# Side-chain replacements in a minibinder against an XRE family regulator

The target was an XRE family transcriptional regulator from Chloroflexota, or possibly one domain of it.

Target sequence: MDALRYWLAQELQQRGWSHAELARRSGISRPFISQVLSGDAKPSVNFCRKVAAALDESPDKLLRLAGILPPAGPATPEDDATLQELVELARNLPPEQRKEALRYIRYLYQDKA

The starting minibinder had 84 residues: SFSEEDLKDFIEDAAFPLAYGQKGNFELLKRKARKAVEEFGEEIEEIFEKLFDEVAKRELVREHIPEEKLEPIKEKIKKILENQ

Here is the predicted structure of the unmutated complex.
């Protein structure tokens, strides 16, 4: 709940969008957007889906930030295998290369957060 | 007014909190349920059955709501509508 509010406020600031601009792009009423951003209303699934579409974002991301879906984890055996491979590769890197890989992962994480 | 698309959005909005035991915006859900009953009247049971099946096919629902939970969720939403 608080995570979605802060994330969404940051996104609007970066884009220079007012609450009215988000309302126009998402089809959600401006009063409801303002209430969610102020913490006076809880976001619904429909809110997250429509706002994600307006921001060209995954609805899953907003649903998780809102606490409607649980935190992301390996969703499939393929996702789990990918994570296991990442860990194994990192374990076998020399220390300096492991630090470089970590910097890149941090970059990706911050860009996504 | 309250369209069939609005009813699908209501079904989706209700299904996720019910599936995950999370708090939902129950004030908004009750308000939308009242509008749906006012708009569709006697036809609401038939329309709900059709639209629930359509919402169940949405990718977001199939991806995140286990199939075994769909029937209990359907009955709970139906009860919400009946209580209006």
């Amino acid at each position: 709940m608080d995570a979605l509010r802060y994330w969404l406020a940051q996104e609007l600031q970066q884009r220079g969008w007012s609450h009215a601009e988000l309302a126009r792009r998402s089809g959600i009423s401006r009063p409801f957007i303002s209430q969610v951003l102020s913490g006076d209303a809880k976001p619904s699934v429909n809110f997250c889906r429509k706002v994600a579409a307006a921001l060209d974002e995954s609805p899953d991301k907003l649903l998780r930030l809102a606490g409607i879906l649980p935190p992301a984890g390996p969703a499939t055996p393929e996702d789990d295998a990918t994570l296991q491979e990442l860990v194994e590769l990192a374990r076998n890197l020399p220390p300096e290369q492991r630090k470089e890989a970590l910097r890149y992962i941090r970059y990706l994480y911050q860009d996504k957060a | 007014s309250f369209s069939e698309e609005d009813l699908k959005d209501f079904i989706e909005d209700a299904a996720f909190p019910l599936a995950y035991g999370q708090k939902g915006n129950f004030e908004l859900l009750k308000r939308k349920a009242r509008k749906a009953v006012e708009e569709f009247g006697e036809e609401i049971e038939e329309i709900f059955e059709k639209l629930f099946d359509e919402v169940a096919k949405r990718e977001l629902v199939r991806e995140h709501i286990p199939e075994e939970k769909l029937e209990p969720i359907k009955e709970k939403i139906k009860k919400i509508l009946e209580n209006q």

The target site combined nonpolar residues (Val45, Pro59, Leu63, Ile68, Leu69 and Pro70) with polar Ser44 and Asn46. Its charged residues were the basic Lys42, Arg49, Lys50 and Arg64 and the acidic Asp60. The binder faced it mainly through helices 1 and 4. Binding was never measured; every structure and outcome described here was a computational prediction.

## Round 1: E12D/K23Q/H64M

In comparison to the starting design, the binder carrying E12D/K23Q/H64M showed a large loss of predicted affinity. Binder Glu12 had formed a salt bridge with target Arg49, and binder His64 a hydrogen bond with target Asp60, while binder Lys23 had no stable partner. The variant could not be placed reliably. Aspartate's shorter reach and methionine's lack of a hydrogen-bond donor may both have contributed.

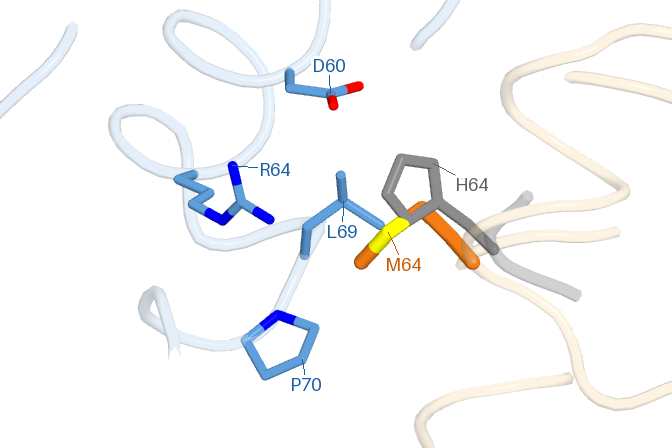
H64M near target Asp60, Arg64, Leu69 and Pro70, with the old side chain gray, the new one orange and target residues blue. The close-ups each come from a single predicted structure, whose polar contacts are dashed; the text goes by what most predictions agree on, which may be fewer bonds.

## Round 2: D9R/R58A/E63D

Put simply, D9R/R58A/E63D was predicted to make the binder stick far less tightly. Binder Asp9 had paired with target Arg49 and Lys50, and the variant's binding mode was uncertain. An arginine facing those positive charges plausibly outweighed any relief from removing binder Arg58, also near target Arg49. E63D preserved a negative charge that had lain beside target Asp60.

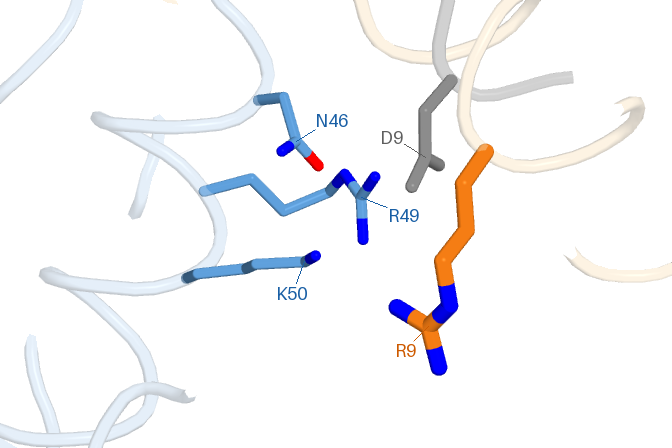
D9R overlaid on the earlier pose, with target Asn46, Arg49 and Lys50.

## Round 3: D13L/K23Q/N25V

Relative to the running best, D13L/K23Q/N25V made the modelled interaction much weaker. Binder Asp13 had hydrogen-bonded to the backbone of target Val45 and Asn46, and binder Asn25 to that of target Lys42. Leucine and valine side chains cannot form such bonds, which may explain why no dependable complex emerged.

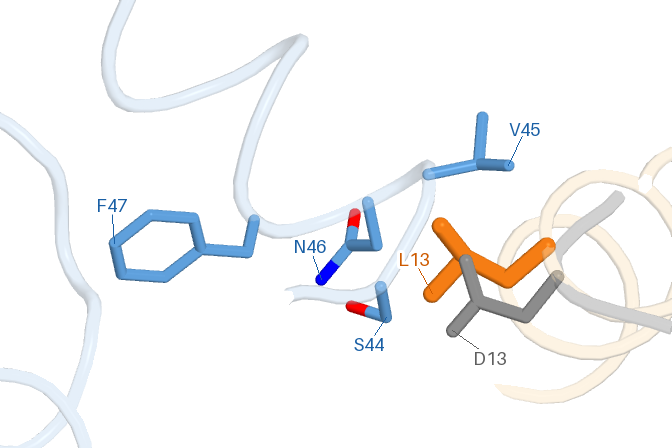
D13L overlaid on the earlier pose, with target Ser44, Val45, Asn46 and Phe47.

## Round 4: N25E/L60F

The binder carrying N25E/L60F showed a loss of predicted affinity against the running best. Binder Leu60, in helix 4, had rested on target Pro59 and Leu63, where a rigid ring might fit less well. However, the loop residue bonded to target Lys42 also changed, and the new geometry was too uncertain to separate the effects.

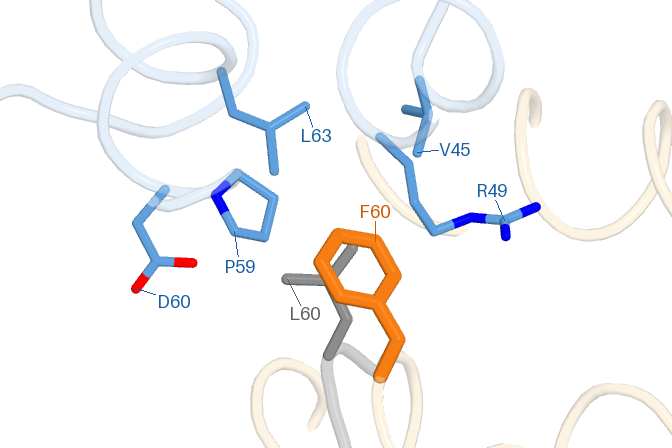
L60F with target Arg49, Pro59 and Leu63.

## Round 5: D13A/K23V/L60D

D13A/K23V/L60D made the binder stick far less tightly in the prediction, with no well-defined placement. Alanine removed the carboxylate with which binder Asp13 could engage the target backbone. L60D introduced a charge where leucine had covered target Pro59 and Leu63, probably a costly place to shed water.

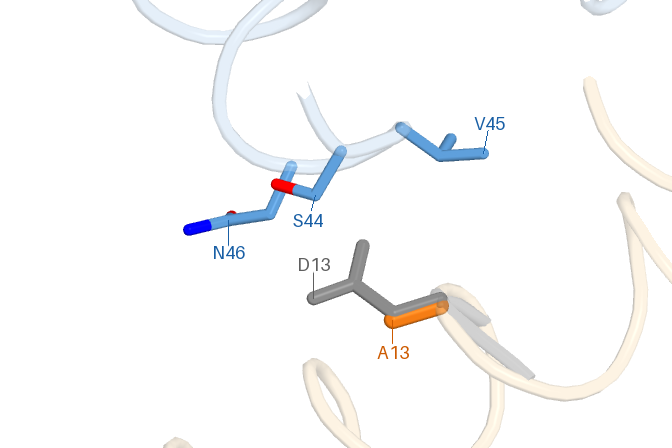
D13A overlaid on the earlier pose, with target Ser44, Val45 and Asn46.

## Round 6: D9N/R58D/E63K

Relative to the running best, still the starting design, D9N/R58D/E63K made the predicted interaction stronger. Like-charge pairings became salt bridges, joining binder Asp58 to target Arg49 and binder Lys63 to target Asp60. Binder Asn9 stayed against target Asn46 but gave up aspartate's salt bridges, and binder Gln22 loosened from target Ile68. The charge reversals probably outweighed these losses, although no replacement was tested alone. This variant became the running best.

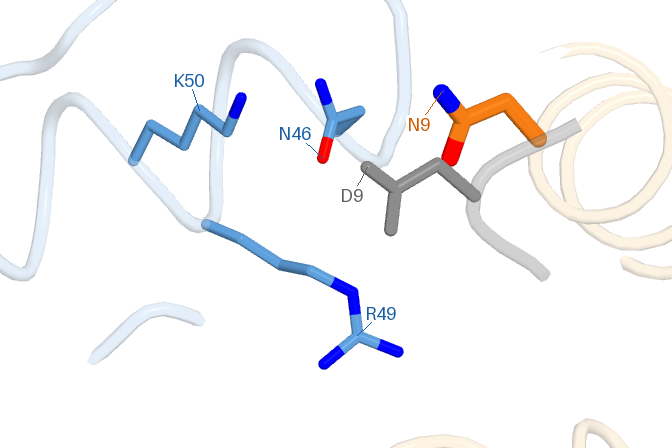
D9N with target Asn46, Arg49 and Lys50.

## Round 7: E12Y/Y20V

In comparison to the running best, the binder carrying E12Y/Y20V showed a loss of computed affinity. Binder Tyr12 lay against target Val45 and Arg49 but lacked glutamate's salt bridge. Binder Val20 only grazed target Pro70, whereas tyrosine had covered both it and Leu69. Lost charge pairing and lost nonpolar coverage were both plausible causes.

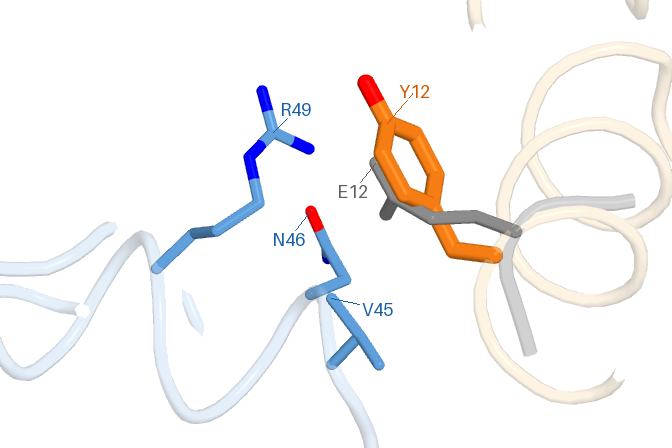
E12Y with target Val45, Asn46 and Arg49.

## Round 8: F16G/Y20L

Put simply, F16G/Y20L was predicted to make the binder hold much less tightly. The rings of binder Phe16 and Tyr20 had together covered target Val45, Ile68, Leu69 and Pro70, and without them the binder found no convincing position. Glycine probably left a cavity and may also have destabilized helix 1.

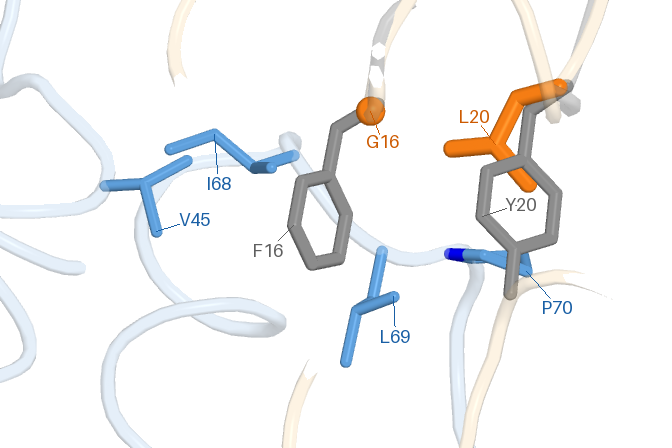
F16G/Y20L overlaid on the earlier pose, with target Val45, Ile68, Leu69 and Pro70.

## Round 9: N9D/L60F

Relative to the running best, N9D/L60F made the modelled interaction weaker. Binder Asp9 added a hydrogen bond to target Asn46, and binder Phe60 met target Arg49, Pro59 and Leu63, as leucine had. Binder His64, however, no longer packed against target Asp60. The bulkier ring may have displaced its neighbor, but the contacts offered only a partial explanation.

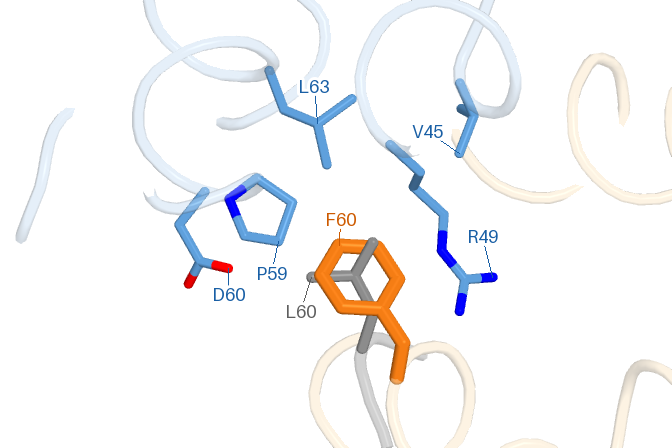
L60F with target Arg49, Pro59, Asp60 and Leu63.

## Round 10: D58E/L60M

The binder carrying D58E/L60M showed lower predicted affinity than the running best. Binder Glu58 kept the negative charge but lost the salt bridge to target Arg49. Binder Met60 retained target Leu63 but not Arg49 or Pro59. Both replacements were conservative, suggesting that length and shape mattered here.

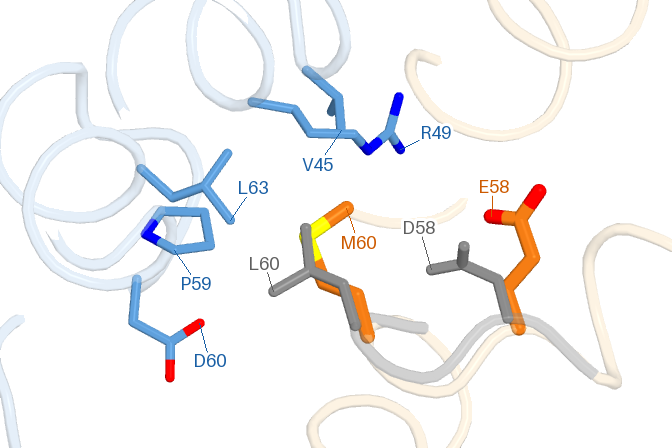
D58E/L60M with target Arg49, Pro59 and Leu63.

## Round 11: N9M/L60A

N9M/L60A was predicted to make the binder stick far less tightly, and left its placement unresolved. Alanine was probably too small to fill the space binder Leu60 had occupied among target Arg49, Pro59 and Leu63. Methionine also removed a polar amide from beside target Asn46.

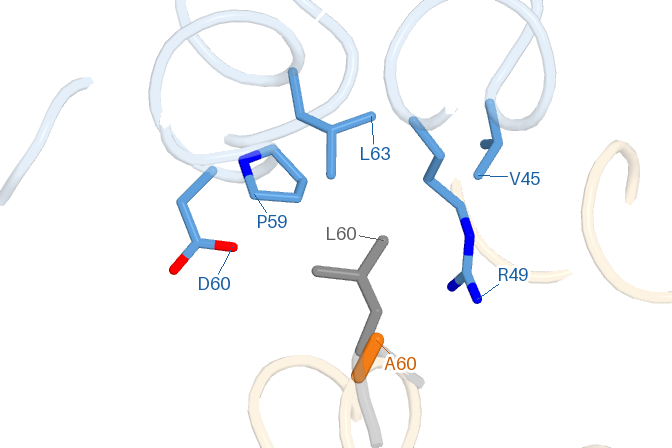
L60A with target Arg49, Pro59 and Leu63.

## Round 12: E12Y/Q22L/D58E

Relative to the running best, E12Y/Q22L/D58E made the computed interaction much weaker. Binder Glu12 and Asp58 had both formed salt bridges with target Arg49, whereas binder Gln22 had only brushed target Gly67 and Ile68. The new contacts could not be assigned, but altering both partners of that arginine was a likely cause.

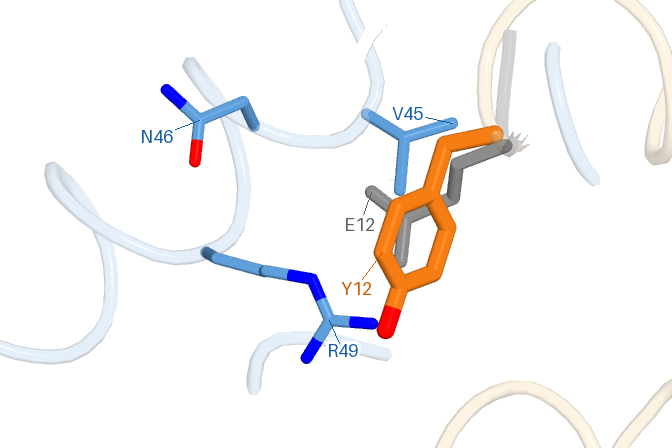
E12Y overlaid on the earlier pose, with target Val45, Asn46 and Arg49.

## Round 13: N9S/L60Q/K63R

In comparison to the running best, the binder carrying N9S/L60Q/K63R showed a large loss of predicted affinity and no trustworthy orientation. Polar glutamine probably suited target Pro59 and Leu63 poorly. Serine also shortened the side chain facing target Asn46, while arginine kept the charge but changed the shape of the partner of target Asp60.

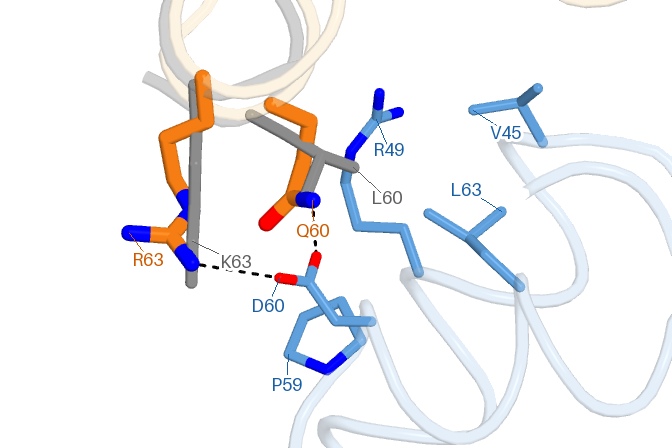
L60Q/K63R with target Pro59, Asp60 and Leu63.

## Round 14: N25E/R31K

Put simply, N25E/R31K was predicted to make the binder stick more tightly. Binder Asn25 had no persistent contact in the running best, whereas Glu25 lay against target Lys42, plausibly drawn by its positive charge. Binder position 31 had no stable target partner before or after. N25E had also featured in the loss in round 4, which may therefore have reflected L60F or the earlier background. Both replacements were carried forward.

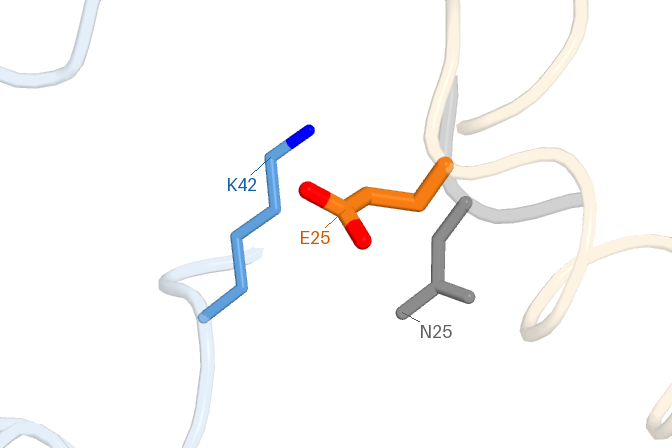
N25E with target Lys42.

## Round 15: E12I/D13T

Relative to the new running best, E12I/D13T made the predicted interaction weaker. Binder Ile12 kept contact with target Val45 but could not pair with Arg49. Binder Thr13 only skimmed target Ser44 and Val45, losing aspartate's hydrogen bond to the backbone. Added packing between binder Leu60 and target Arg49 apparently did not compensate.

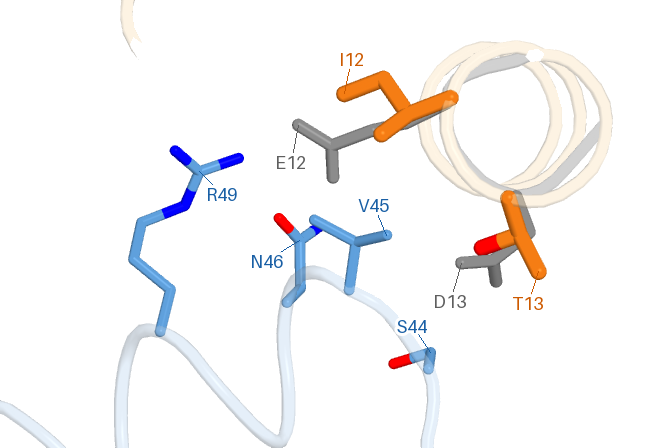
E12I/D13T with target Ser44, Val45, Asn46 and Arg49.

## Round 16: D58M/L60S

The binder carrying D58M/L60S showed a large drop in predicted affinity from the running best, and its bound position was unclear. Methionine could not reproduce the salt bridge from binder Asp58 to target Arg49. Small, polar serine was unlikely to cover target Pro59 and Leu63 as leucine had.

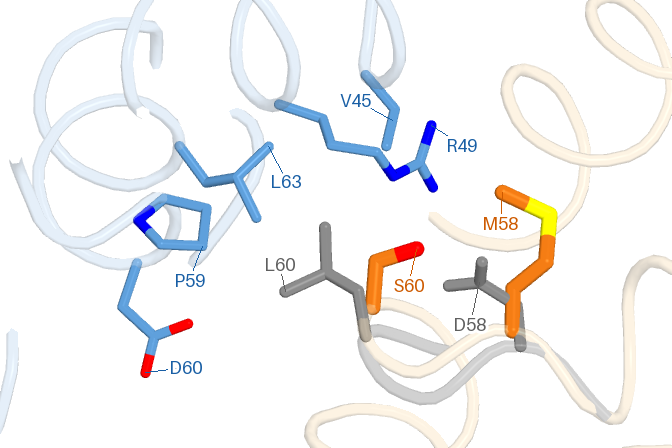
D58M/L60S overlaid on the earlier pose, with target Arg49, Pro59 and Leu63.

## Round 17: P17F/L28Q

P17F/L28Q made the binder stick far more tightly in the prediction. Binder Gln28, in helix 2, reached target Lys42, which leucine had not steadily touched, and binder Asn9 regained contact with target Asn46. Binder position 17 had no lasting target contact before or after, but removing proline may have steadied helix 1. The contacts alone did not explain so large a gain, and neither replacement was isolated. Both were carried forward.

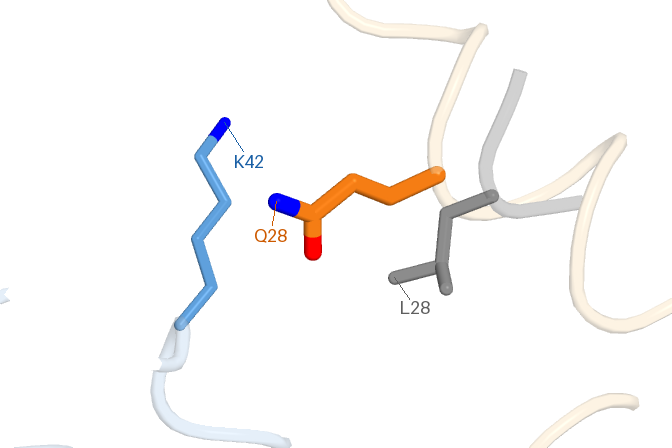
L28Q with target Lys42.

## Round 18: D58Q/L60Q

Relative to the running best, D58Q/L60Q made the modelled interaction much weaker. Neutral binder Gln58 scarcely reached target Arg49, ending the salt bridge. Binder Gln60 also lost that arginine and set a polar side chain against target Pro59 and Leu63. These changes probably outweighed new packing between binder Lys63 and target Asp60, and the variant was not kept.

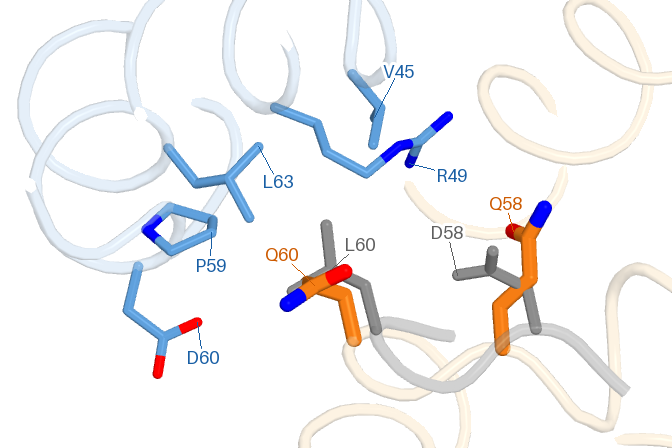
D58Q/L60Q with target Arg49, Pro59, Asp60 and Leu63.

## Final design: D9N/P17F/N25E/L28Q/R31K/R58D/E63K

The best design combined the replacements from rounds 6, 14 and 17. It had a confidently modelled interface and was predicted to bind far better than the starting design.

Final sequence: SFSEEDLKNFIEDAAFFLAYGQKGEFEQLKKKARKAVEEFGEEIEEIFEKLFDEVAKDELVRKHIPEEKLEPIKEKIKKILENQ

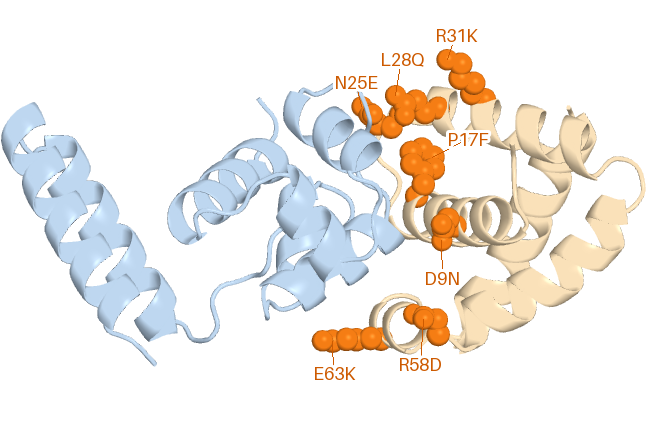
The final complex, with the target pale blue, the binder pale orange and side chains that differ from the start as orange spheres.

The predictions favored matching the target's charges: binder Glu12 and Asp58 at target Arg49, binder Lys63 at target Asp60, and binder Glu25, accompanied by Gln28, at target Lys42. Binder Asp13 hydrogen-bonded to the backbone of target Val45 and binder His64 to target Asp60, while binder Asn9 lay against target Asn46.

On the nonpolar surface, they favored aromatic binder Phe16 and Tyr20 over target Val45, Ile68, Leu69 and Pro70, possibly helped by removing the proline from helix 1. Against target Pro59 and Leu63 they favored binder Leu60, as every variant replacing it fared worse.

Because replacements always came in groups, these single-position preferences remained inferences. The predictions argued against like charges facing target Arg49 or Asp60, against changing the length or charge of binder acids 12, 13 and 58, against removing the rings at binder positions 16 and 20, and against small, polar or differently shaped substitutes for binder Leu60.